A binder for this site on the MarR family DNA-binding transcriptional regulator from Breznakia had to reconcile two kinds of chemistry. Its helices and loops placed hydrophobic side chains, which favor burial, among acidic, basic and amide groups, which are costly to bury without a polar partner. The candidate was a nanobody (VHH), mutated in rounds, each built on the best design so far, called the template. Every structure and every effect on binding described here came from computation, and none was measured.

Target sequence: MDVTLIEKCERLSAETNELAFALMRPFYEEYGINYLKLSVLREISKSDSITLNMLANKLSKAAANLSVVITTMEEEGYVKRTRSVNDKRITFIQIDKKGKEISEKSYNYIAEVFDNVLSNGNELDVLVKALEDYRDKLLTAIEK

Starting nanobody: EVQLVESGGGLVQAGGSLRLSCVASGIKLSRLETAWYRQPPGNERDWVATIYIKDLYYADSVKGRFTVSRDNAKNTLYLQMNSLEPEDTATYYCWDTDHQIWGQGTLVTVSS

Co-folded model of the target and the binder:
């Protein structure tokens, strides 16, 4: 096992995350939304039946802290809470109208930023496949 | 061709059991997040269960009766349904979050 390559992968992951944040900073400033709130919107868009506890787990946040953020986002019109009539403890977090609008704007912004950087569509396909394979290896380690 | 195919549905009496399978082909079933949903006749699709990594989540109406599991080697998601009730009658769908695809569904009918 080459520990140097593992360390390089970890460092590159951190660096690319910081660069992605830097690219998004003008968007965050223009629309008054932060990384965590946009992450919430992206995560709940993958499913319409996500609970606060599932979302907190996926975002590596304490449920109580995320609950405050969700309340703020509900007041802002980004999300809505839906409760089961038969289970007062289950709250689904769903994307709302302003959340859909800002998410679409974020995707349009990303497309504009990358329009001048990517030479064709195949570059990302290779990268995505490699990252998925690596994620599966990490999942195997976690499952042991 | 990329698809998810559910099987194992059928007619069963109340109190009975069924085991549903969802086999992925043309793709590797997500090892991060997969789920079961159901659509009762004339109603909207309803969440049943989710596997996220090693964490299992269940709708309250099925908790203790249904068990979701995944066999990565067989590229298959399972739903073991015990103590079935007429209210469990629905078409059951599997969902793969990575690929954003639904299965075609398998009908479960629970009779009195």
């Amino acid at each position: 096992m080459d520990v140097t390559l593992i360390e390089k992968c970890e460092r590159l992951s951190a660096e690319t995350n910081e660069l992605a944040f830097a690219l998004m900073r003008p968007f965050y400033e223009e629309y008054g939304i932060n990384y965590l709130k946009l992450s919430v919107l992206r995560e709940i868009s993958k499913s319409d039946s996500i609970t606060l506890n599932m979302l907190a787990n996926k975002l590596s946040k304490a449920a109580a802290n995320l609950s405050v953020v969700i309340t703020t986002m509900e007041e802002e019109g980004y999300v809505k809470r839906t409760r089961s009539v038969n289970d007062k403890r289950i709250t689904f977090i769903q994307i709302d109208k302003k959340g859909k609008e800002i998410s679409e704007k974020s995707y349009n912004y990303i497309a504009e930023v990358f329009d001048n950087v990517l030479s064709n569509g195949n570059e990302l396909d290779v990268l995505v496949k490699a990252l998925e394979d690596y994620r599966d290896k990490l999942l195997t380690a976690i499952e042991k | 061709e990329v698809q998810l195919v559910e099987s194992g549905g059928g007619l069963v009496q109340a109190g009975g059991s069924l085991r549903l399978s969802c086999v992925a082909s043309g793709i590797k079933l997500s090892r991060l997040e997969t789920a079961w949903y159901r659509q009762p006749p004339g109603n909207e699709r309803d969440w049943v269960a989710t596997i996220y990594i090693k964490d299992l989540y269940y709708a309250d109406s099925v908790k203790g009766r249904f068990t979701v599991s995944r066999d990565n080697a067989k590229n298959t998601l399972y739903l073991q349904m015990n103590s079935l009730e007429p209210e469990d009658t629905a078409t059951y769908y599997c969902w793969d979050t990575d690929h954003q695809i639904w299965g075609q569904g398998t009908l479960v009918t629970v009779s009195s």

Residues are numbered sequentially along each chain, without an antibody numbering scheme.

The first round combined Ile53Val in CDR2 with Asp98Lys in CDR3. Ile53 had rested against the target's Leu139, and Asp98 had formed a salt bridge with its Arg135. Predicted affinity fell sharply, and the starting design remained the template. The variant could not be placed reliably on the target. A lysine facing an arginine plausibly turned attraction into repulsion, although the shorter valine may also have cost packing.

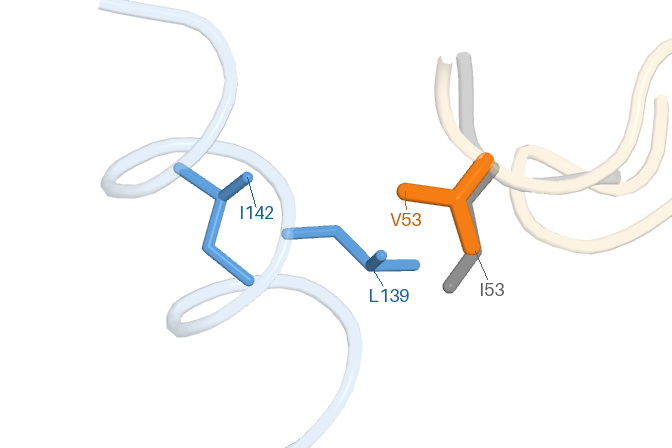
Ile53Val is shown with target Leu139 and Ile142, the old side chain in gray, the new one in orange and the target's residues in blue. Here and below, any dashes link polar atoms that lie close in one sampled model; a bond that most other predictions lack is treated as absent in the text.

Round two paired Glu33Asp in CDR1 with His99Lys in CDR3. Glu33 had made a salt bridge to target Lys58, while His99 had no lasting contact. Computed binding went up, and both mutations entered the template. Asp33 kept the bridge despite lying near the like-charged target Glu43, and Lys99 found no steady partner. The shorter acid may have held the bridge with less flexibility, but the contacts did not explain the gain.

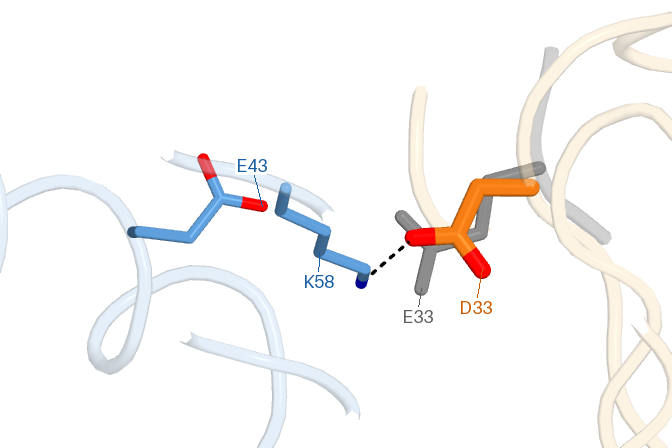
Glu33Asp is shown with target Glu43 and Lys58.

Next came Tyr52Asn and Tyr57Pro, both in CDR2. Tyr52 had lain against target Asn57 and Lys58; the binder's Tyr57 had covered target Met54 and hydrogen-bonded to target Asn57. The pair was predicted to be strongly deleterious and was dropped. No dependable binding pose emerged. Removing both rings probably stripped away much of the packing surface, and proline may also have distorted the backbone.

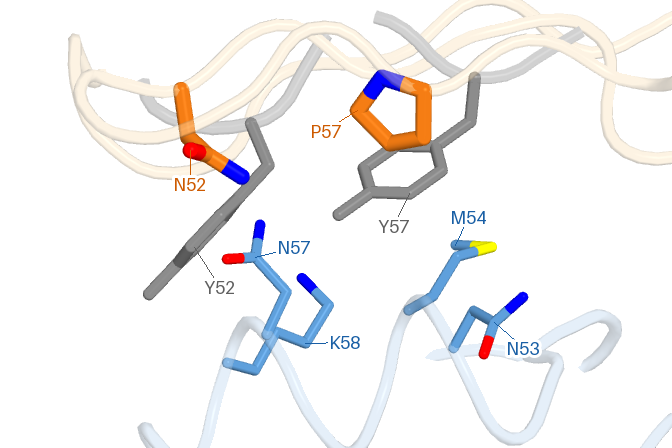
Tyr57Pro and Tyr52Asn are shown with target Asn53, Met54, Asn57 and Lys58.

Round four tested Thr50Ile with Tyr57His. Thr50 had only grazed target Met54, the residue on which Tyr57 rested while bonding to target Asn57. Predicted binding was greatly reduced, so the template stood. The variant's position on the target was uncertain. Histidine, smaller and more polar than tyrosine, may have covered the methionine poorly, or isoleucine may have crowded it.

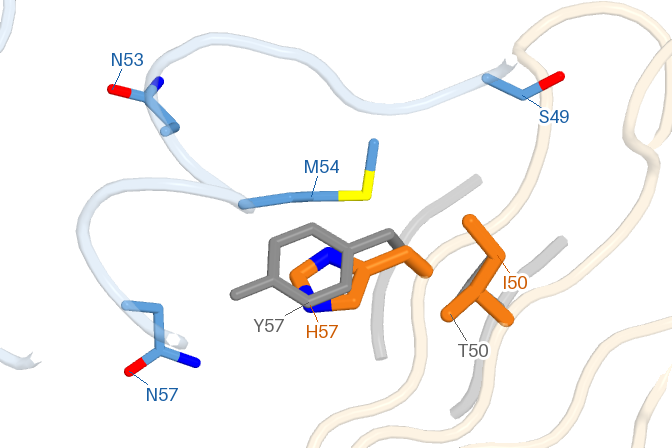
Tyr57His and Thr50Ile are shown with target Ser49, Asn53, Met54 and Asn57.

Asp55Ser and Ala59Gly followed in round five. Asp55 had hydrogen-bonded to target Asn57, and Ala59 had brushed Asp87 and Ile90 in a target loop. Predicted affinity rose, and this variant became the template. Ser55 kept the hydrogen bond and Gly59 the same faint contacts, so no new interaction accounted for the rise. A neutral hydroxyl may have supplied the bond at a lower cost in shed water than a carboxylate, though glycine could also have contributed.

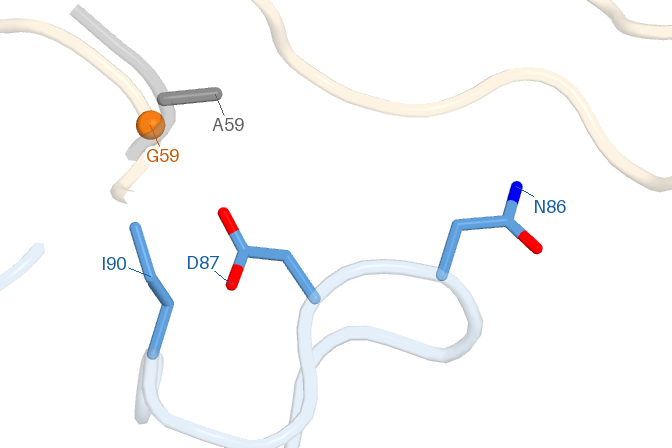
Ala59Gly is shown with target Asn86, Asp87 and Ile90.

Round six introduced Tyr52Trp and Tyr57Val, replacing the rings that together covered target Met54, Asn57 and Lys58. Computed binding went down steeply, and neither mutation was kept. The modelling gave no trustworthy arrangement of the complex. Valine probably lacked the reach of the ring it replaced, while tryptophan may have been too bulky for its position.

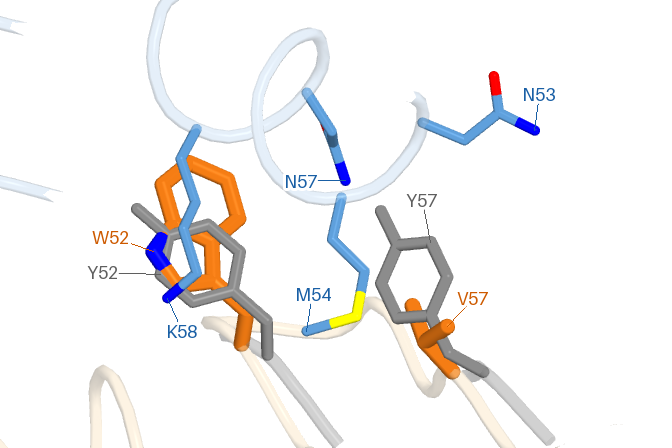
Tyr52Trp and Tyr57Val are shown with target Asn53, Met54, Asn57 and Lys58.

In round seven, Tyr52Trp was paired with Gln100Tyr. Tyr52 had contacted target Asn57 and Lys58, and Gln100 had hydrogen-bonded to the backbone of target Lys46. Predicted affinity decreased, leaving the template as it was. Trp52 touched Lys58 but no longer Asn57, and Tyr100 leaned on Lys46 without the hydrogen bond. Elsewhere, binder Arg31 gained contact with target Leu139, while binder Lys54 lost contact with target Glu143. The larger rings apparently did not repay the interactions they displaced.

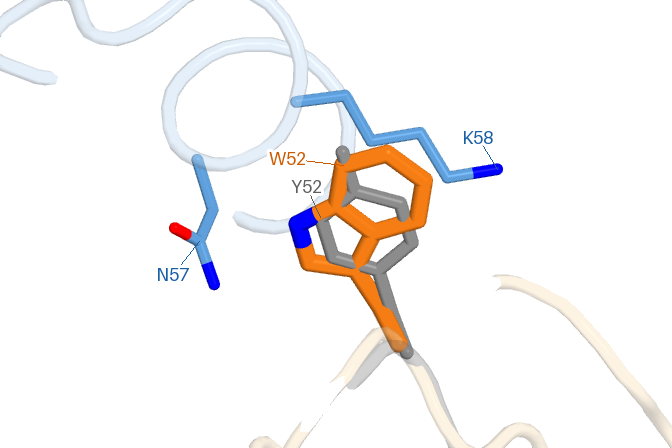
Tyr52Trp is shown with target Asn57 and Lys58.

Round eight made Thr50Gly and Ser55Pro, where the threonine had lightly touched target Met54 and the serine had bonded to target Asn57. Predicted binding was much reduced, and the variant was set aside. It had no well-defined pose. Proline cannot supply serine's side-chain hydrogen bond, and stiffening one part of CDR2 while loosening another may have changed the loop's shape.

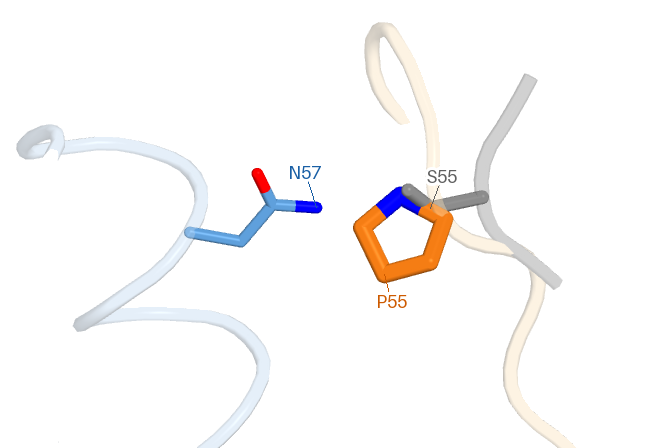
Ser55Pro is shown with target Asn57, the variant laid onto the template's pose.

The ninth round combined Tyr52Asp with Ser55His. Both original residues had contacted target Asn57, and the tyrosine had also lain along target Lys58. Predicted affinity fell a long way, and the template was retained. Asp52 made no stable contact, and His55 met Asn57 without a hydrogen bond. The binder's Arg31, Leu32 and Lys54 also lost interactions with target Glu143, Leu139 and Ile142, respectively. An acid near a lysine might have looked attractive, but no salt bridge formed, suggesting that this spot needed the ring's surface more than a charge.

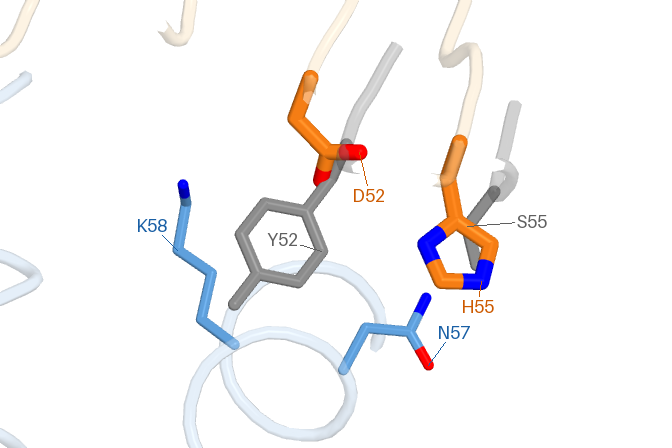
Tyr52Asp and Ser55His are shown with target Asn57 and Lys58.

Round ten, Tyr52Phe with Tyr57Phe, removed just the hydroxyls from the rings over target Met54, Asn57 and Lys58. The change was predicted to be roughly neutral and was not carried forward. Phe52 kept contact with Lys58 but not Asn57. Phe57 lay against Met54 and Asn57 without the hydrogen bond, and binder Thr50 settled against Met54. Set beside the earlier substitutions, this suggested that the six-membered rings mattered more than their hydroxyls.

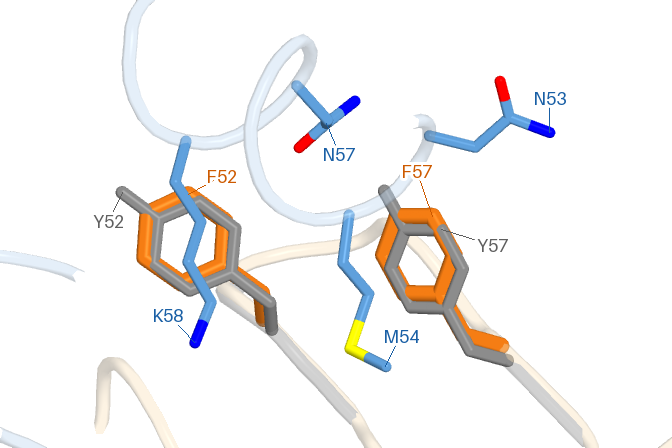
Tyr57Phe and Tyr52Phe are shown with target Asn53, Met54, Asn57 and Lys58.

Lys54Arg and Gly59Lys made up round eleven. Lys54 had packed against target Ile142 and Glu143 and bonded to the Ile142 backbone, while Gly59 had skimmed target Asp87 and Ile90. Computed binding went down, and the pair was discarded. Arg54 kept the hydrogen bond but lost the packing, and Lys59 formed no salt bridge with Asp87. Binder Asp46 and Ser61 lost hydrogen bonds to target Ser84 and Asp87. Binder Arg70 gained a bridge to Glu143, but binder Asp98 approached the like-charged target Glu132. The larger side chains may have nudged the nanobody away from the target loop.

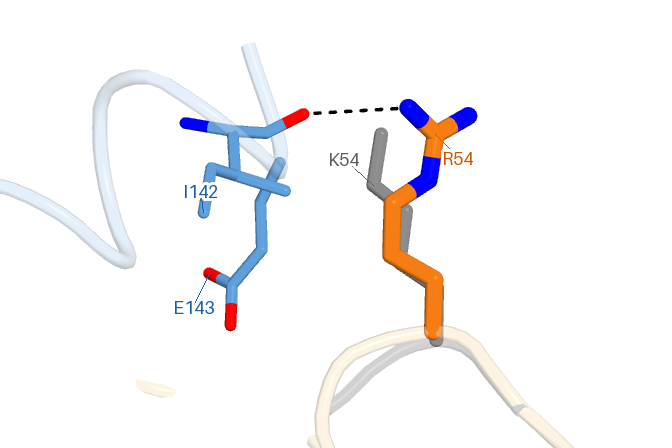
Lys54Arg is shown with target Ile142 and Glu143.

Round twelve joined Ile53Leu to the reversion Ser55Asp. Ile53 had sat against target Leu139, and Ser55 had bonded to target Asn57. Predicted binding was reduced, so the template did not change. Leu53 scarcely reached Leu139, although Asp55 kept the hydrogen bond and binder Thr50 gained packing against target Met54. Leucine's different branching, the restored charge or both could have been responsible.

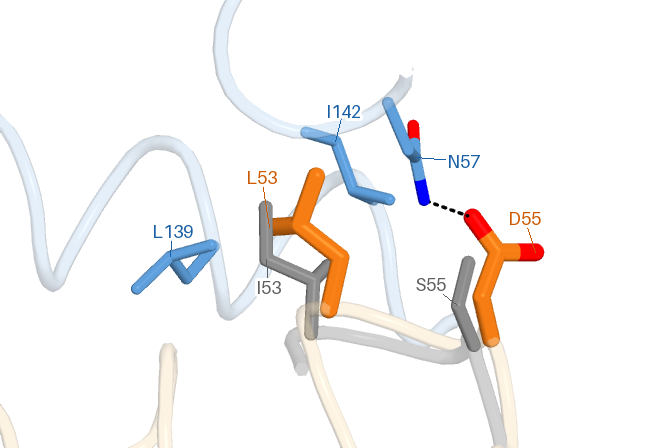
Ile53Leu and Ser55Asp are shown with target Asn57, Leu139 and Ile142.

In round thirteen, Ser55Gln and Tyr57Ser altered residues that had both hydrogen-bonded to target Asn57, the tyrosine also covering target Met54. Predicted affinity decreased greatly, and neither was adopted. Gln55 made only glancing contact with Asn57, as did Ser57 with Met54. Polar groups alone seemed insufficient without the length and shape to position them.

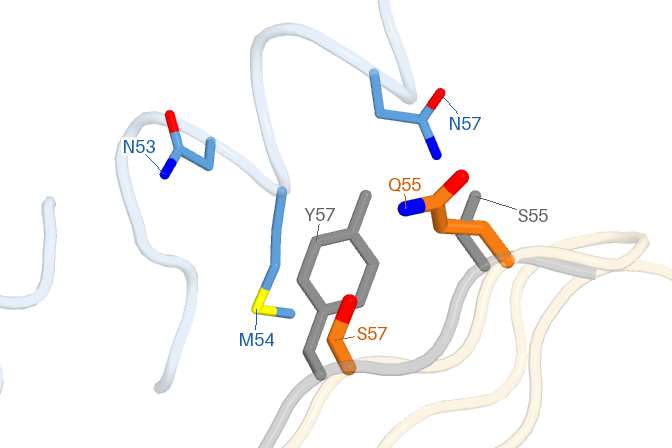
Tyr57Ser and Ser55Gln are shown with target Asn53, Met54 and Asn57.

Round fourteen changed CDR1 through Arg31Phe and Leu32Val. Arg31 had packed against target Asp136 and Thr140, hydrogen-bonded to Thr140 and formed a salt bridge with Glu143; Leu32 had touched target Leu139. The combination was predicted to be beneficial and became the template. Phe31 had no persistent contact, and Val32 now lay against target Arg135. Binder Ser30 gained packing and a hydrogen bond with Asp136, and binder Arg70 packed against Leu139. Meanwhile, binder Ile53 drew back from Leu139, and binder Lys54 lost its bond to target Ile142 and its contact with Glu143. The gain may have come from a reseating along this helix, since the new ring contributed no steady contact itself.

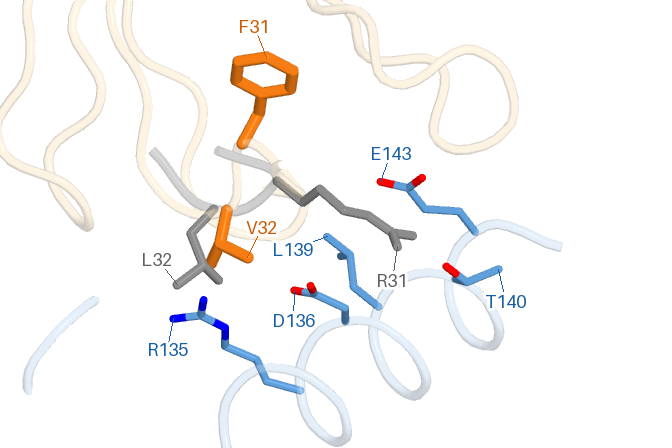
Arg31Phe and Leu32Val are shown with target Arg135, Asp136, Leu139, Thr140 and Glu143.

Round fifteen tried Asp33Glu with Ile53Leu. Asp33 had bridged to target Lys58, and Ile53 by now only grazed target Leu139 and Glu143. Computed binding went down by a wide margin, and the template held. Glu33 kept the bridge, but Leu53 had no steady contact. The recent contacts of binder Ser30 with target Asp136 and binder Arg70 with Leu139 disappeared, although binder Tyr37 gained a hydrogen bond to target Ser47. Even these conservative mutations appeared able to undo the new seating.

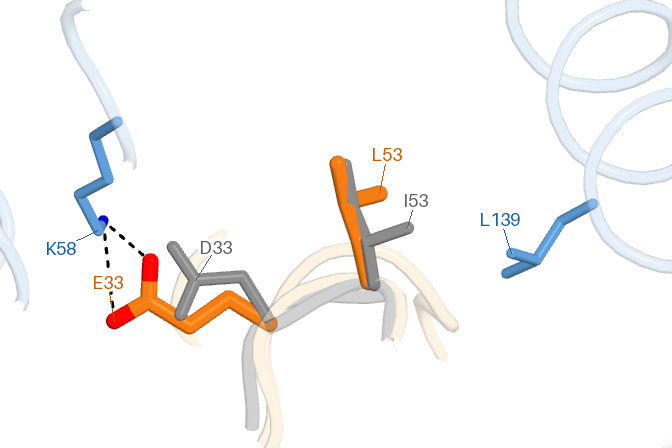
Asp33Glu and Ile53Leu are shown with target Lys58 and Leu139.

Round sixteen restored two starting residues through Ser55Asp and Gly59Ala. Ser55 had bonded to target Asn57, and Gly59 had lain at the edge of target Asp87 and Ile90. Predicted affinity fell heavily, and the reversions were rejected. No reliable pose was found, so contacts could not explain the loss. Its direction agreed with round five, again without separating the two positions.

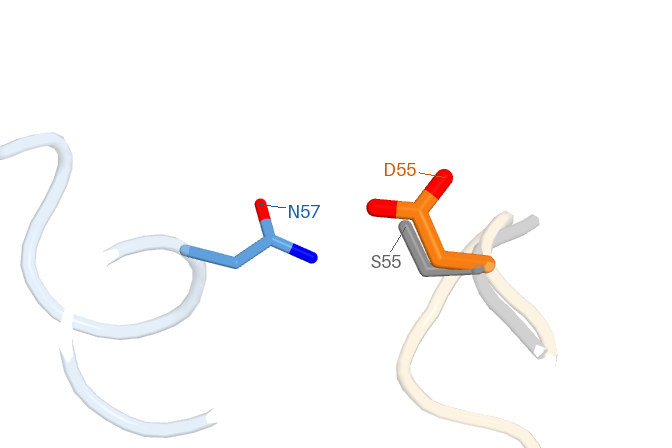
Ser55Asp is shown with target Asn57, the variant superimposed on the template's pose.

The best design overall was the template from round fourteen, carrying Arg31Phe, Leu32Val, Glu33Asp, Asp55Ser, Ala59Gly and His99Lys. Its predicted binding was greatly improved over the start, and its interface was modelled with confidence.

Final nanobody: EVQLVESGGGLVQAGGSLRLSCVASGIKLSFVDTAWYRQPPGNERDWVATIYIKSLYYGDSVKGRFTVSRDNAKNTLYLQMNSLEPEDTATYYCWDTDKQIWGQGTLVTVSS

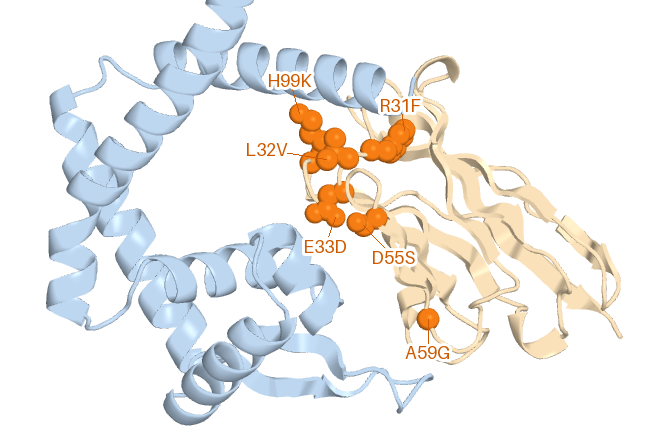
The whole final complex is shown with the target in pale blue, the binder in pale orange and the side chains that differ from the start as orange spheres.

The predictions favored a binder with six-membered aromatic rings at positions 52 and 57, covering target Met54, Asn57 and Lys58; tyrosine and phenylalanine served about equally. Around these they favored a short acid at 33 facing Lys58, a small neutral hydrogen-bonding residue at 55, glycine at 59, isoleucine at 53 and lysine at 54 against target Ile142. In CDR1, the preferred combination was Phe31 with Val32, which left Ser30 bonded to target Asp136. Because every mutation came in a pair, these preferences were inferred from combinations.

The framework also carried much of the modelled interface, although it was never mutated. Binder Trp47 spread over target Ser49, Met54, Ile90 and Phe92, binder Asp46, Asp60 and Ser61 held the target loop from Ser84 to Ile90, and binder Arg70 and Asn72 engaged target Glu143. In CDR3, Asp98 paired with target Arg135, Lys99 reached target Glu132 in the final model, and Gln100 bonded to the backbone of target Lys46. The predictions disfavored variants with small or more polar replacements for either central tyrosine, tryptophan at 52, valine or leucine at 53, proline at 55 or 57, larger or charged residues at 55 and 59, or a positive charge at 98 facing the target's arginine.